Nanobody substitutions against a Mycoplasmopsis acyl carrier protein

The target is the acyl carrier protein from Mycoplasmopsis: MDRNKIKDIVVARLEKISKKKITPESSLEELKIDSLSLAELIYETELEFKIRIEDEALLKIKTVNNVIDTILNAKKN

The starting nanobody, numbered sequentially along its chain: EVQLVESGGGLVQPGGSLRLSCAASGFFFFVYGFAWFRQAPGKEREGVSGIQLHGRKTYYADSVKGRFTISSDNAKNTVYLQMNSLRPEDTAVYYCARNRQRYDEDLSEDDMEYWGKGTLVTVSS

Backbone model:
């Protein structure tokens, strides 16, 4: 899976949640994306891409780039 | 380093109230379900109440419906059990547990992977 394709999907989903323009460098806290909204994104992402994201990786997510990289590095189911 | 730490147990008179807390750490809180179980001396452990944070679904055993309320404080990664109108038969060690599978709606004992050490609730005159 191509990082640019994942980036486009993640940015689009986060823009729907935050209703703000987003860059990969954007902080989830500054975008006011709360943990339940992030959990919903993770749910949809794990289902769509058939992956499992480790808890340790989830706890380290702070930016949009972190979300993208976490999806790229996740284990396939 | 997954931890579930119960607190809030104690001695209370019939008709009284207690609030139990389950502080969670070491995992991403919001993708799991949590349940309270209780075990009285000489009895099998039984489900009391459960909450699935994703989707905000709640469950109550018939014996506690209308008296107990499960809730969460998302900022504190904590699950609560508010116990009102307590009865002597509510006397038990109360355990907090987290399910194994993310987003699983089934919160039965067999689905629980991590357990706290329990907090004792005694309802007596």
């Amino acid at each position: 899976m191509d990082r640019n394709k994942i980036k486009d999907i993640v940015v689009a989903r986060l823009e729907k949640i935050s209703k703000k323009k987003i860059t990969p460098e954007s902080s989830l806290e500054e975008l006011k994306i709360d943990s339940l909204s992030l959990a919903e994104l993770i749910y949809e992402t794990e289902l769509e891409f058939k992956i499992r994201i480790e808890d340790e990786a989830l706890l380290k997510i702070k930016t949009v780039n972190n979300v993208i990289d976490t999806i790229l590095n996740a284990k396939k189911n | 380093e997954v931890q579930l730490v119960e607190s809030g147990g104690g001695l209370v008179q019939p008709g009284g109230s207690l609030r139990l807390s389950c502080a969670a750490s070491g995992f991403f809180f919001f993708v799991y379900g949590f349940a309270w179980f209780r075990q009285a001396p000489g009895k099998e452990r039984e489900g009391v109440s459960g909450i699935q944070l994703h989707g905000r679904k709640t469950y109550y055993a018939d014996s506690v419906k209308g008296r107990f309320t499960i809730s969460s404080d998302n900022a504190k990664n904590t699950v609560y059990l508010q116990m009102n109108s307590l009865r002597p038969e509510d006397t038990a060690v109360y355990y907090c547990a987290r399910n194994r599978q993310r987003y699983d709606e089934d919160l039965s004992e067999d689905d629980m992977e991590y357990w706290g050490k329990g907090t004792l609730v005694t309802v007596s005159s």

Every effect reported here is judged from a predicted complex, so structures and outcomes alike are computed, not measured.

Consider V31->W + H54->S, which is predicted to worsen binding. In the parent, binder V31 in CDR1 rests on target A39, while H54 in CDR2 hydrogen-bonds to target E40 and lies against E40 and Y43. Tryptophan may crowd the first site, and serine may be too short for the second, but the design has no reliable pose to check this against. The starting nanobody remains the parent.

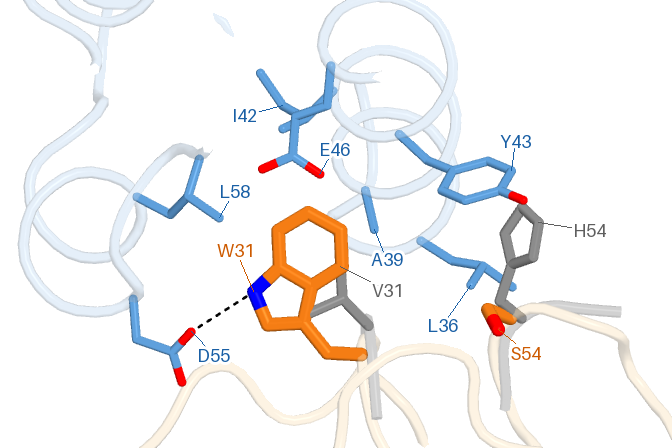
V31->W + H54->S near target A39 and Y43, with old side chains gray, new ones orange and target residues blue. In every panel, a dashed line is a polar contact in that particular model; the text follows the consensus of the predictions, so the two can differ.

The model says H54->L + Y103->F strengthens the interface. Binder L54 gives up the hydrogen bond to target E40 but still packs against E40 and Y43. In CDR3, F103 trades tyrosine's hydrogen bonds to the backbone of target A39 and Y43 for contact with I42, and stays against Y43. Binder F27 loses touch with target D55. This helical face seems to suit nonpolar packing, though neither substitution can be credited alone. Both carry forward.

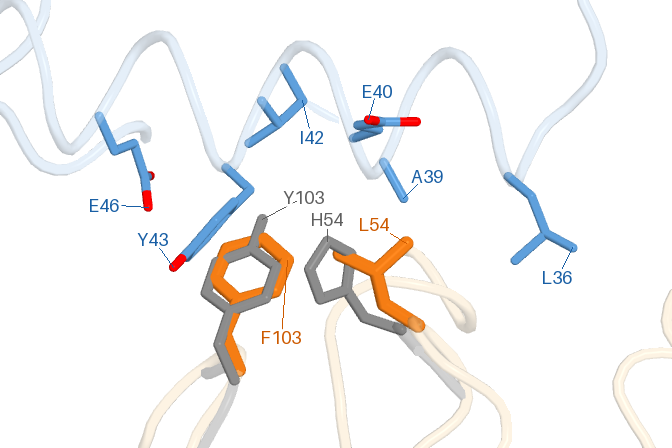
Y103->F + H54->L beside target E40, I42 and Y43.

Next is F30->A + L53->I. It greatly helps predicted binding. In CDR1, binder F30 covers target S35 and L36, whereas alanine touches only S35. Binder position 53 in CDR2 just grazes target L36 with either side chain, and neighboring L54 now reaches target A39. Removing the ring may let the loops settle closer to the helix, although the contacts hardly explain so large a gain. This design becomes the parent.

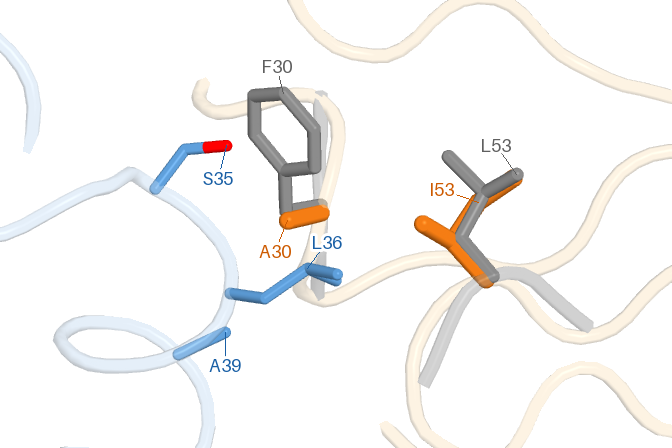
F30->A + L53->I near target S35, L36 and A39.

F27->V + L54->I, compared with the parent, is predicted to reduce affinity. Binder position 27 only brushes target L59, before and after. The visible change is at binder 54, where isoleucine keeps target A39 and E40 but loses Y43. Its branch sits closer to the backbone than leucine's, which may fit this site less well. Neither substitution is kept.

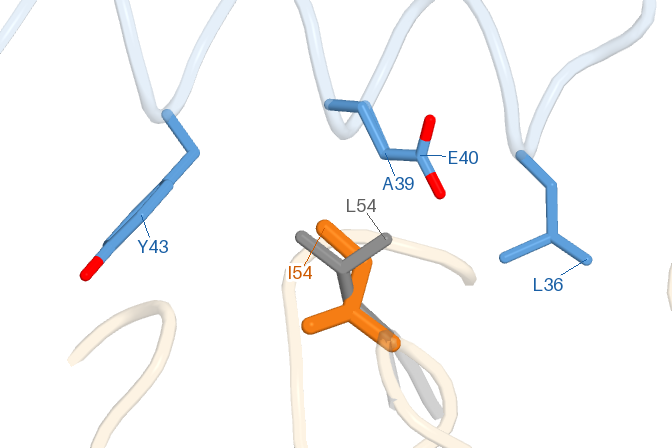
L54->I beside target A39, E40 and Y43.

Consider F28->I + R102->Y, which is expected to worsen binding sharply. Binder F28 in CDR1 spans target S35, L38, A39, I42 and L58, while isoleucine reaches only L38 and L58. In CDR3, R102 forms salt bridges with target E46 and D55 and hydrogen-bonds to the backbone of target I53; tyrosine makes no lasting contact.

The pose shifts. Binder R98 and R100 take over the bridges to D55 and E46, but A30 leaves target S35 and F103 leaves target Y43. Replacement charge pairs apparently cannot make up for the lost fit, and the parent stands.

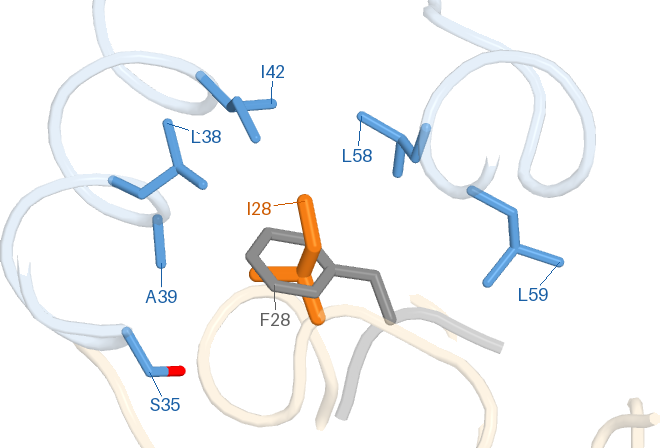
F28->I among target L38, A39, I42 and L58.

According to the model, F28->Y + Y32->D greatly weakens the interface. No dependable pose emerges. In the parent, binder Y32 in CDR1 hydrogen-bonds to target D55 and packs against it, so an aspartate here could set one negative charge against another. Tyrosine at binder 28 also brings a hydroxyl to a largely nonpolar patch. The effects cannot be separated, and the pair is dropped.

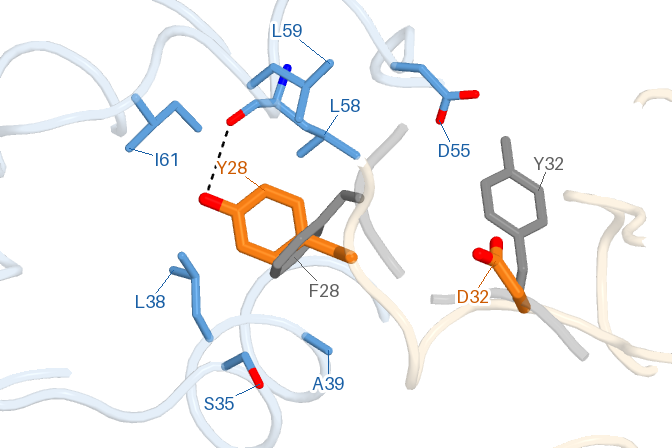
F28->Y + Y32->D near target L38, D55 and L58.

Now take G26->P + Y32->F + L54->D + F103->M. Predicted binding suffers badly, and the pose is too uncertain to read. Binder F32 lacks the hydroxyl to hydrogen-bond with target D55, D54 would put an acid beside target E40, and M103 removes the ring that meets target I42 and Y43. Proline also constrains the start of CDR1, near target L59. Any of these could contribute, and none is retained.

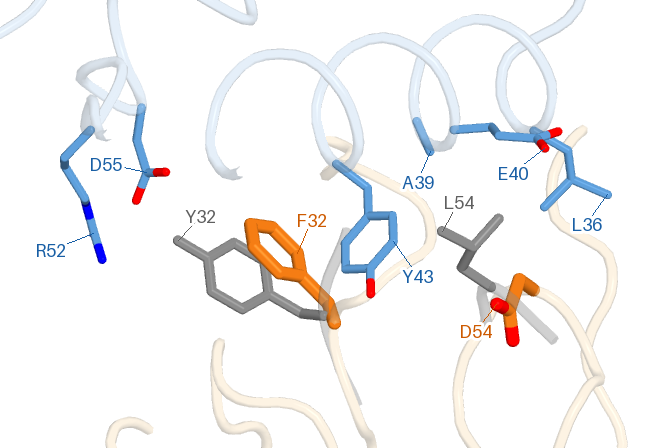
L54->D + Y32->F laid onto the parent's pose, near target E40, Y43 and D55.

Relative to the parent, G26->T + V31->I is predicted to reduce affinity by a large margin. Binder T26 loses glycine's faint contact with target L59, while I31 keeps target A39 and adds I42. Nearby, binder A30 gains target L36, and F28 leaves target S35 and A39 and picks up I61. The extra bulk or the loss of a flexible glycine may be displacing F28. The parent is unchanged.

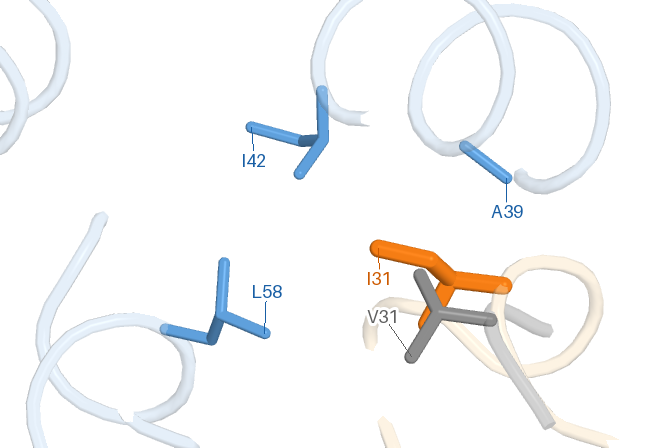
V31->I beside target A39, I42 and L58.

Consider F28->W + L54->I + R102->A + F103->L, which the prediction marks as much worse for binding. Binder W28 hydrogen-bonds to target S35 and retains L38, I42 and L58, but loses A39. Binder I54 keeps all of leucine's partners this time, so isoleucine can reach target Y43 after all. Neither A102 nor L103 holds on to the target, and the pose shifts, with binder R98 and R100 again pairing with target D55 and E46. Losing the grip of these CDR3 residues is a likely cost. The design is set aside.

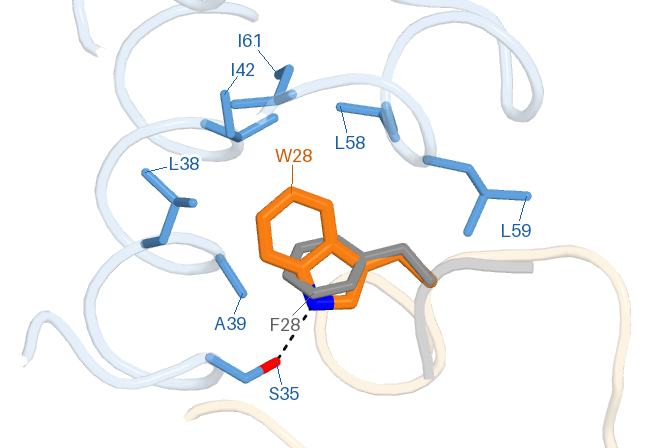
F28->W among target S35, L38, I42 and L58.

The model says A30->L + F103->Y weakens the interface severely. Binder L30 extends from target S35 to L36 and A39, while Y103 keeps target Y43, gains a hydrogen bond to E46 and loses I42. Binder F27 and the F28 backbone engage target D55, but F28 leaves S35. The added contacts do not explain the drop. Both substitutions undo features of earlier gains, which suggests that a small residue at 30, a plain phenyl ring at 103, or both, matter. The parent stays.

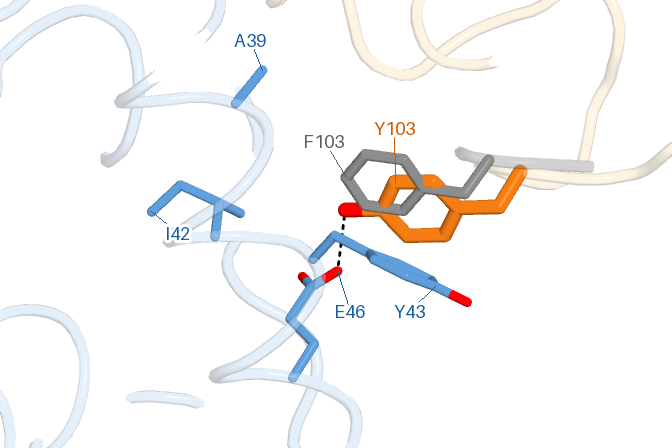
F103->Y beside target I42, Y43 and E46.

Next comes G26->D + F103->R. It hurts predicted binding greatly. Binder D26 grazes target L59 just as glycine does, while R103 keeps target Y43 but loses I42, a nonpolar partner poorly suited to a charged group. The pose moves: binder F28 leaves target S35 and A39 for I61, binder F27 and F29 meet target E29 and S35 respectively, and L54 loses target E40. Neither substitution carries forward.

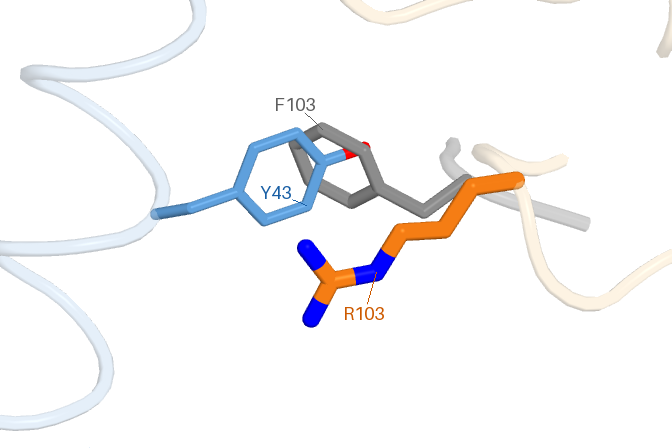
F103->R beside target Y43, with the old binder laid onto the new pose.

R102->K + E105->V, compared with the parent, is predicted to enhance affinity. Binder K102 keeps the salt bridge to target E46 and the hydrogen bond to the backbone of target I53. It gives up the bridge to D55, but packs against target L58 and no longer sits close to positively charged target R52. Lysine may therefore serve the acid with less repulsion. Binder position 105 in CDR3 has no stable contact either way, though removing its charge could help near an acidic surface. The pair joins the parent.

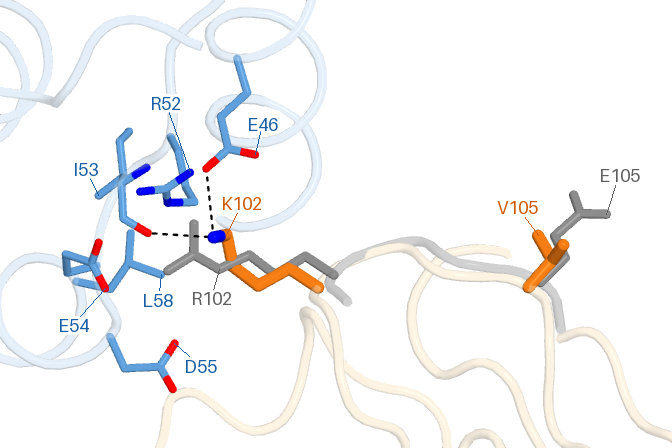
R102->K + E105->V with target E46, R52, I53, D55 and L58.

Consider A30->N + I53->L + L54->P + F103->I, which is expected to make binding far worse. The complex has no trustworthy pose. Proline at binder 54 restricts CDR2 and removes the leucine lying across target A39, E40 and Y43, while I103 removes the ring against target I42 and Y43. Binder N30 adds bulk by target S35, and position 53 is only marginally in contact. No single cause can be singled out, and the parent stands.

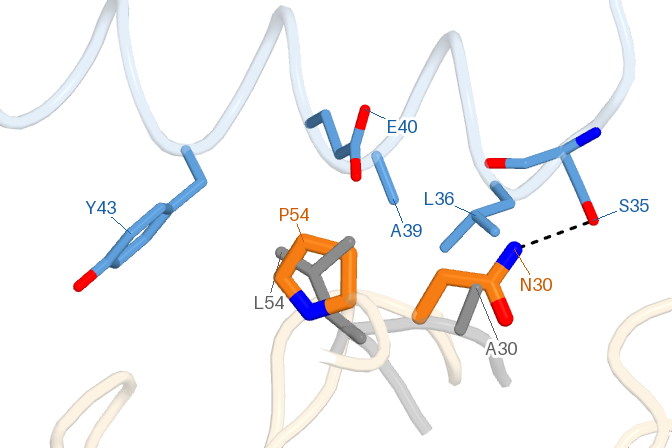
L54->P + A30->N near target S35, A39, E40 and Y43.

The model has Y32->H + R56->G + Q101->E + E109->P strengthening the interface. Binder H32 preserves tyrosine's hydrogen bond and packing with target D55 using a smaller ring. In CDR3, E101 forms a salt bridge with target R52 where glutamine had no steady partner. Binder G56 in CDR2 drops a faint contact with target L36, and position 109 in CDR3 remains without a contact.

Elsewhere, binder F27 and the F28 backbone engage target D55, A30 gains target L36, and K102 loses target L58. The new charge pair is a plausible source of the gain, but it is not tested alone. All four substitutions carry forward.

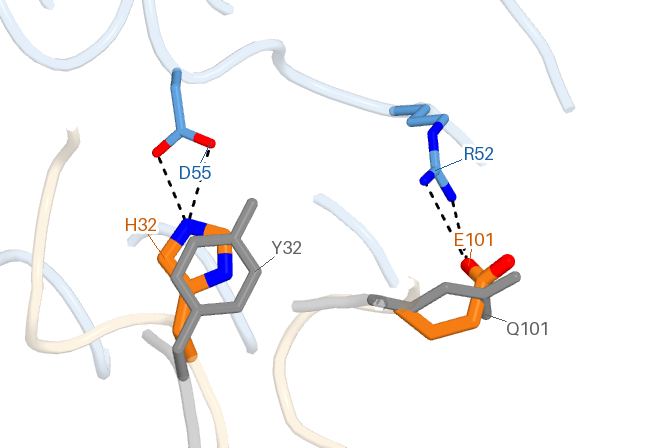
Y32->H + Q101->E beside target D55 and R52.

Now take F28->Y + L54->M. Predicted binding hardly changes. Binder Y28 keeps target S35, L38 and L58 and the backbone hydrogen bond to D55, exchanging A39 for L59, while binder F103 picks up A39. Binder M54 covers target A39, E40 and Y43 just as leucine does. Both look like tolerated replacements, which points to D32 as the likelier problem in the earlier design containing Y28. With no clear gain, the parent is retained.

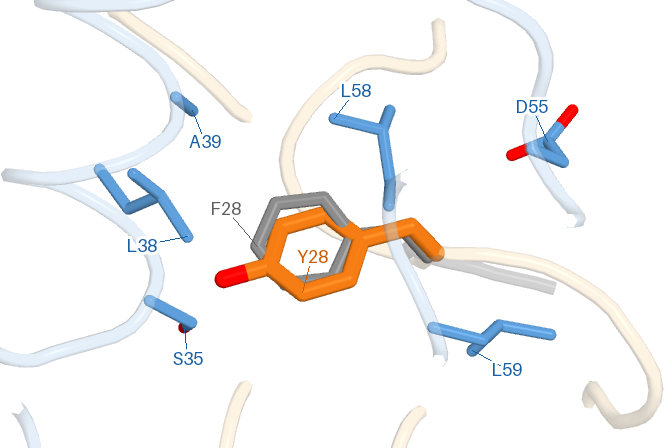
F28->Y among target S35, L38, L58 and L59.

Against the parent, L54->R + F103->I is predicted to cut affinity sharply. Binder R54 packs against target E40 and Y43 but loses A39, and forms no salt bridge despite the adjacent acid. Binder I103 has no steady contact. Its neighbor K102 surrenders target E46 and the I53 backbone to binder R100, which also sits near target R52, and the F28 backbone loses target D55. The ring at 103 may help hold CDR3 in place. The design is dropped.

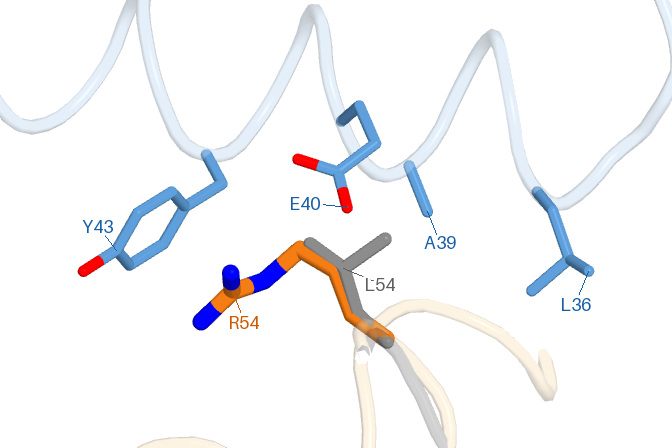
L54->R beside target A39, E40 and Y43.

Consider G26->A + F27->N, which is predicted to worsen binding. Binder A26 no longer brushes target L59. Binder N27 leaves target D55, hydrogen-bonds to the backbone of L58 and L59, and packs on L59, while the A30 backbone bonds to target S35. Meanwhile binder F28 gains target I42 and I61 but loses S35, A39 and its backbone bond to D55. The new hydrogen bonds seem not to repay this reseating of CDR1, so the parent stays.

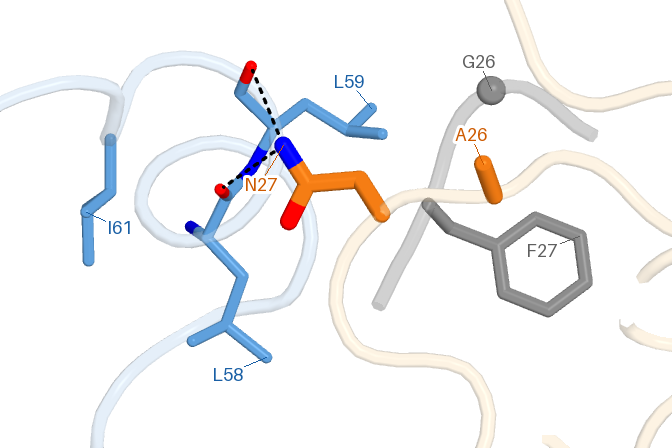
F27->N + G26->A near target L58, L59 and I61, with the old binder laid onto the new pose.

The model says G26->F + A30->N weakens the interface greatly. Binder F26 now packs against target L59, and N30 hydrogen-bonds to the side chain and backbone of target S35 while losing L36. Binder F27 moves from target D55 to L38, and F28 leaves S35 and L38 for I42 and I61. Larger residues at these small positions appear to push CDR1 out of its favored arrangement. Neither is kept.

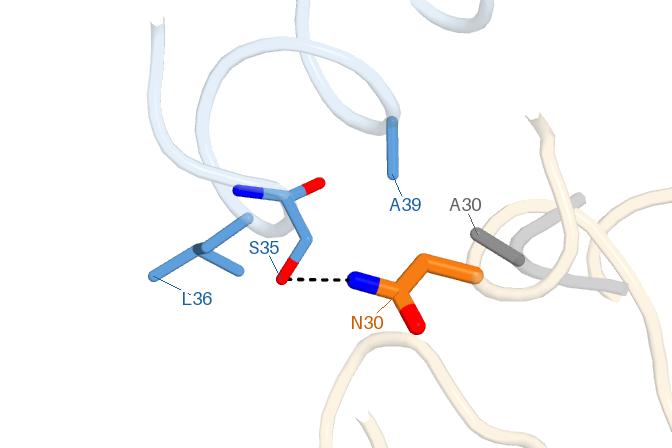
A30->N beside target S35 and L36.

Next is F27->M + F28->L. It hurts predicted binding. Binder M27 only skims target D55 and L59, where phenylalanine packs against D55. Binder L28 keeps target L38 and L58 but loses S35, A39 and the backbone bond to D55. Binder V31 trades target L58 for I42, and binder E113 comes near the like-charged target D55. Aliphatic side chains seem to cover this surface less well than rings, and the parent stands.

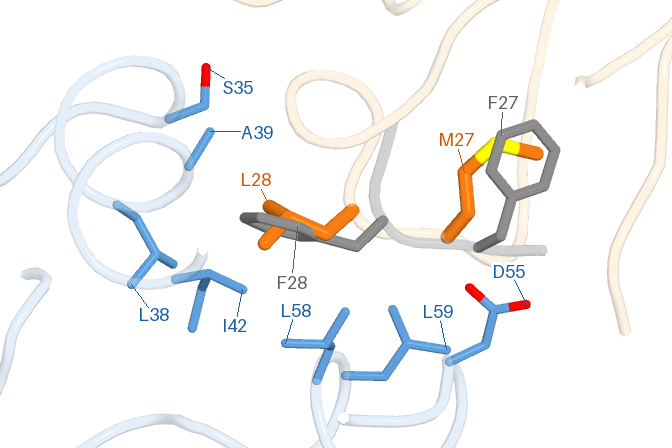
F28->L + F27->M near target L38, D55, L58 and L59.

The best design overall is the parent made by Y32->H + R56->G + Q101->E + E109->P, which also carries F30->A + L53->I + H54->L + R102->K + Y103->F + E105->V. It is predicted to bind far better than the starting nanobody, with a confidently modelled interface.

Its sequence: EVQLVESGGGLVQPGGSLRLSCAASGFFFAVHGFAWFRQAPGKEREGVSGIQILGGKTYYADSVKGRFTISSDNAKNTVYLQMNSLRPEDTAVYYCARNREKFDVDLSPDDMEYWGKGTLVTVSS

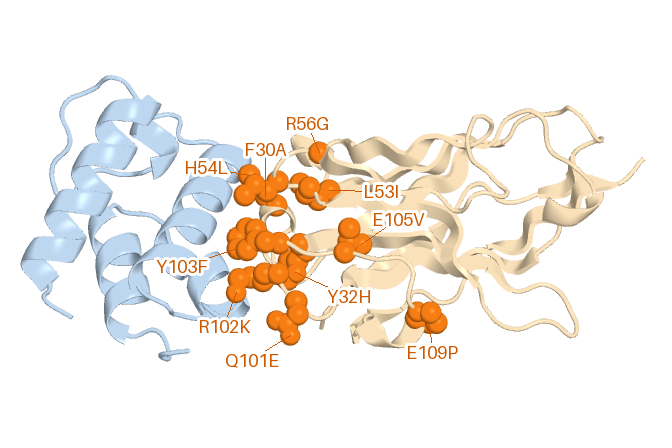
The whole final complex, with the target pale blue, the binder pale orange and side chains that differ from the start as orange spheres.

The predictions favor nonpolar cover for the target's helical face. Binder 28 suits phenylalanine or tyrosine across target S35, L38 and L58, with alanine at 30 against S35 and L36 and valine at 31 against A39 and L58. Binder 54 suits leucine or methionine across target A39, E40 and Y43, and binder 103 suits phenylalanine against I42 and Y43.

Around that patch, they favor matched polar partners. Binder K102 pairs with target E46 and the I53 backbone, and binder E101 with target R52. Target D55 takes a salt bridge from binder R98, hydrogen bonds from H32 and the F28 backbone, and packing from F27.

The predictions argue against replacing binder G26, enlarging positions 30 or 31, losing the rings at 27, 28 or 103, removing the positive charge at 102, and putting acids at 32 or 54, beside the target's own. Since every design changes several residues, these preferences are inferred from combinations. Extra contacts alone are a poor guide, especially when they come with F28 or K102 losing its usual partners.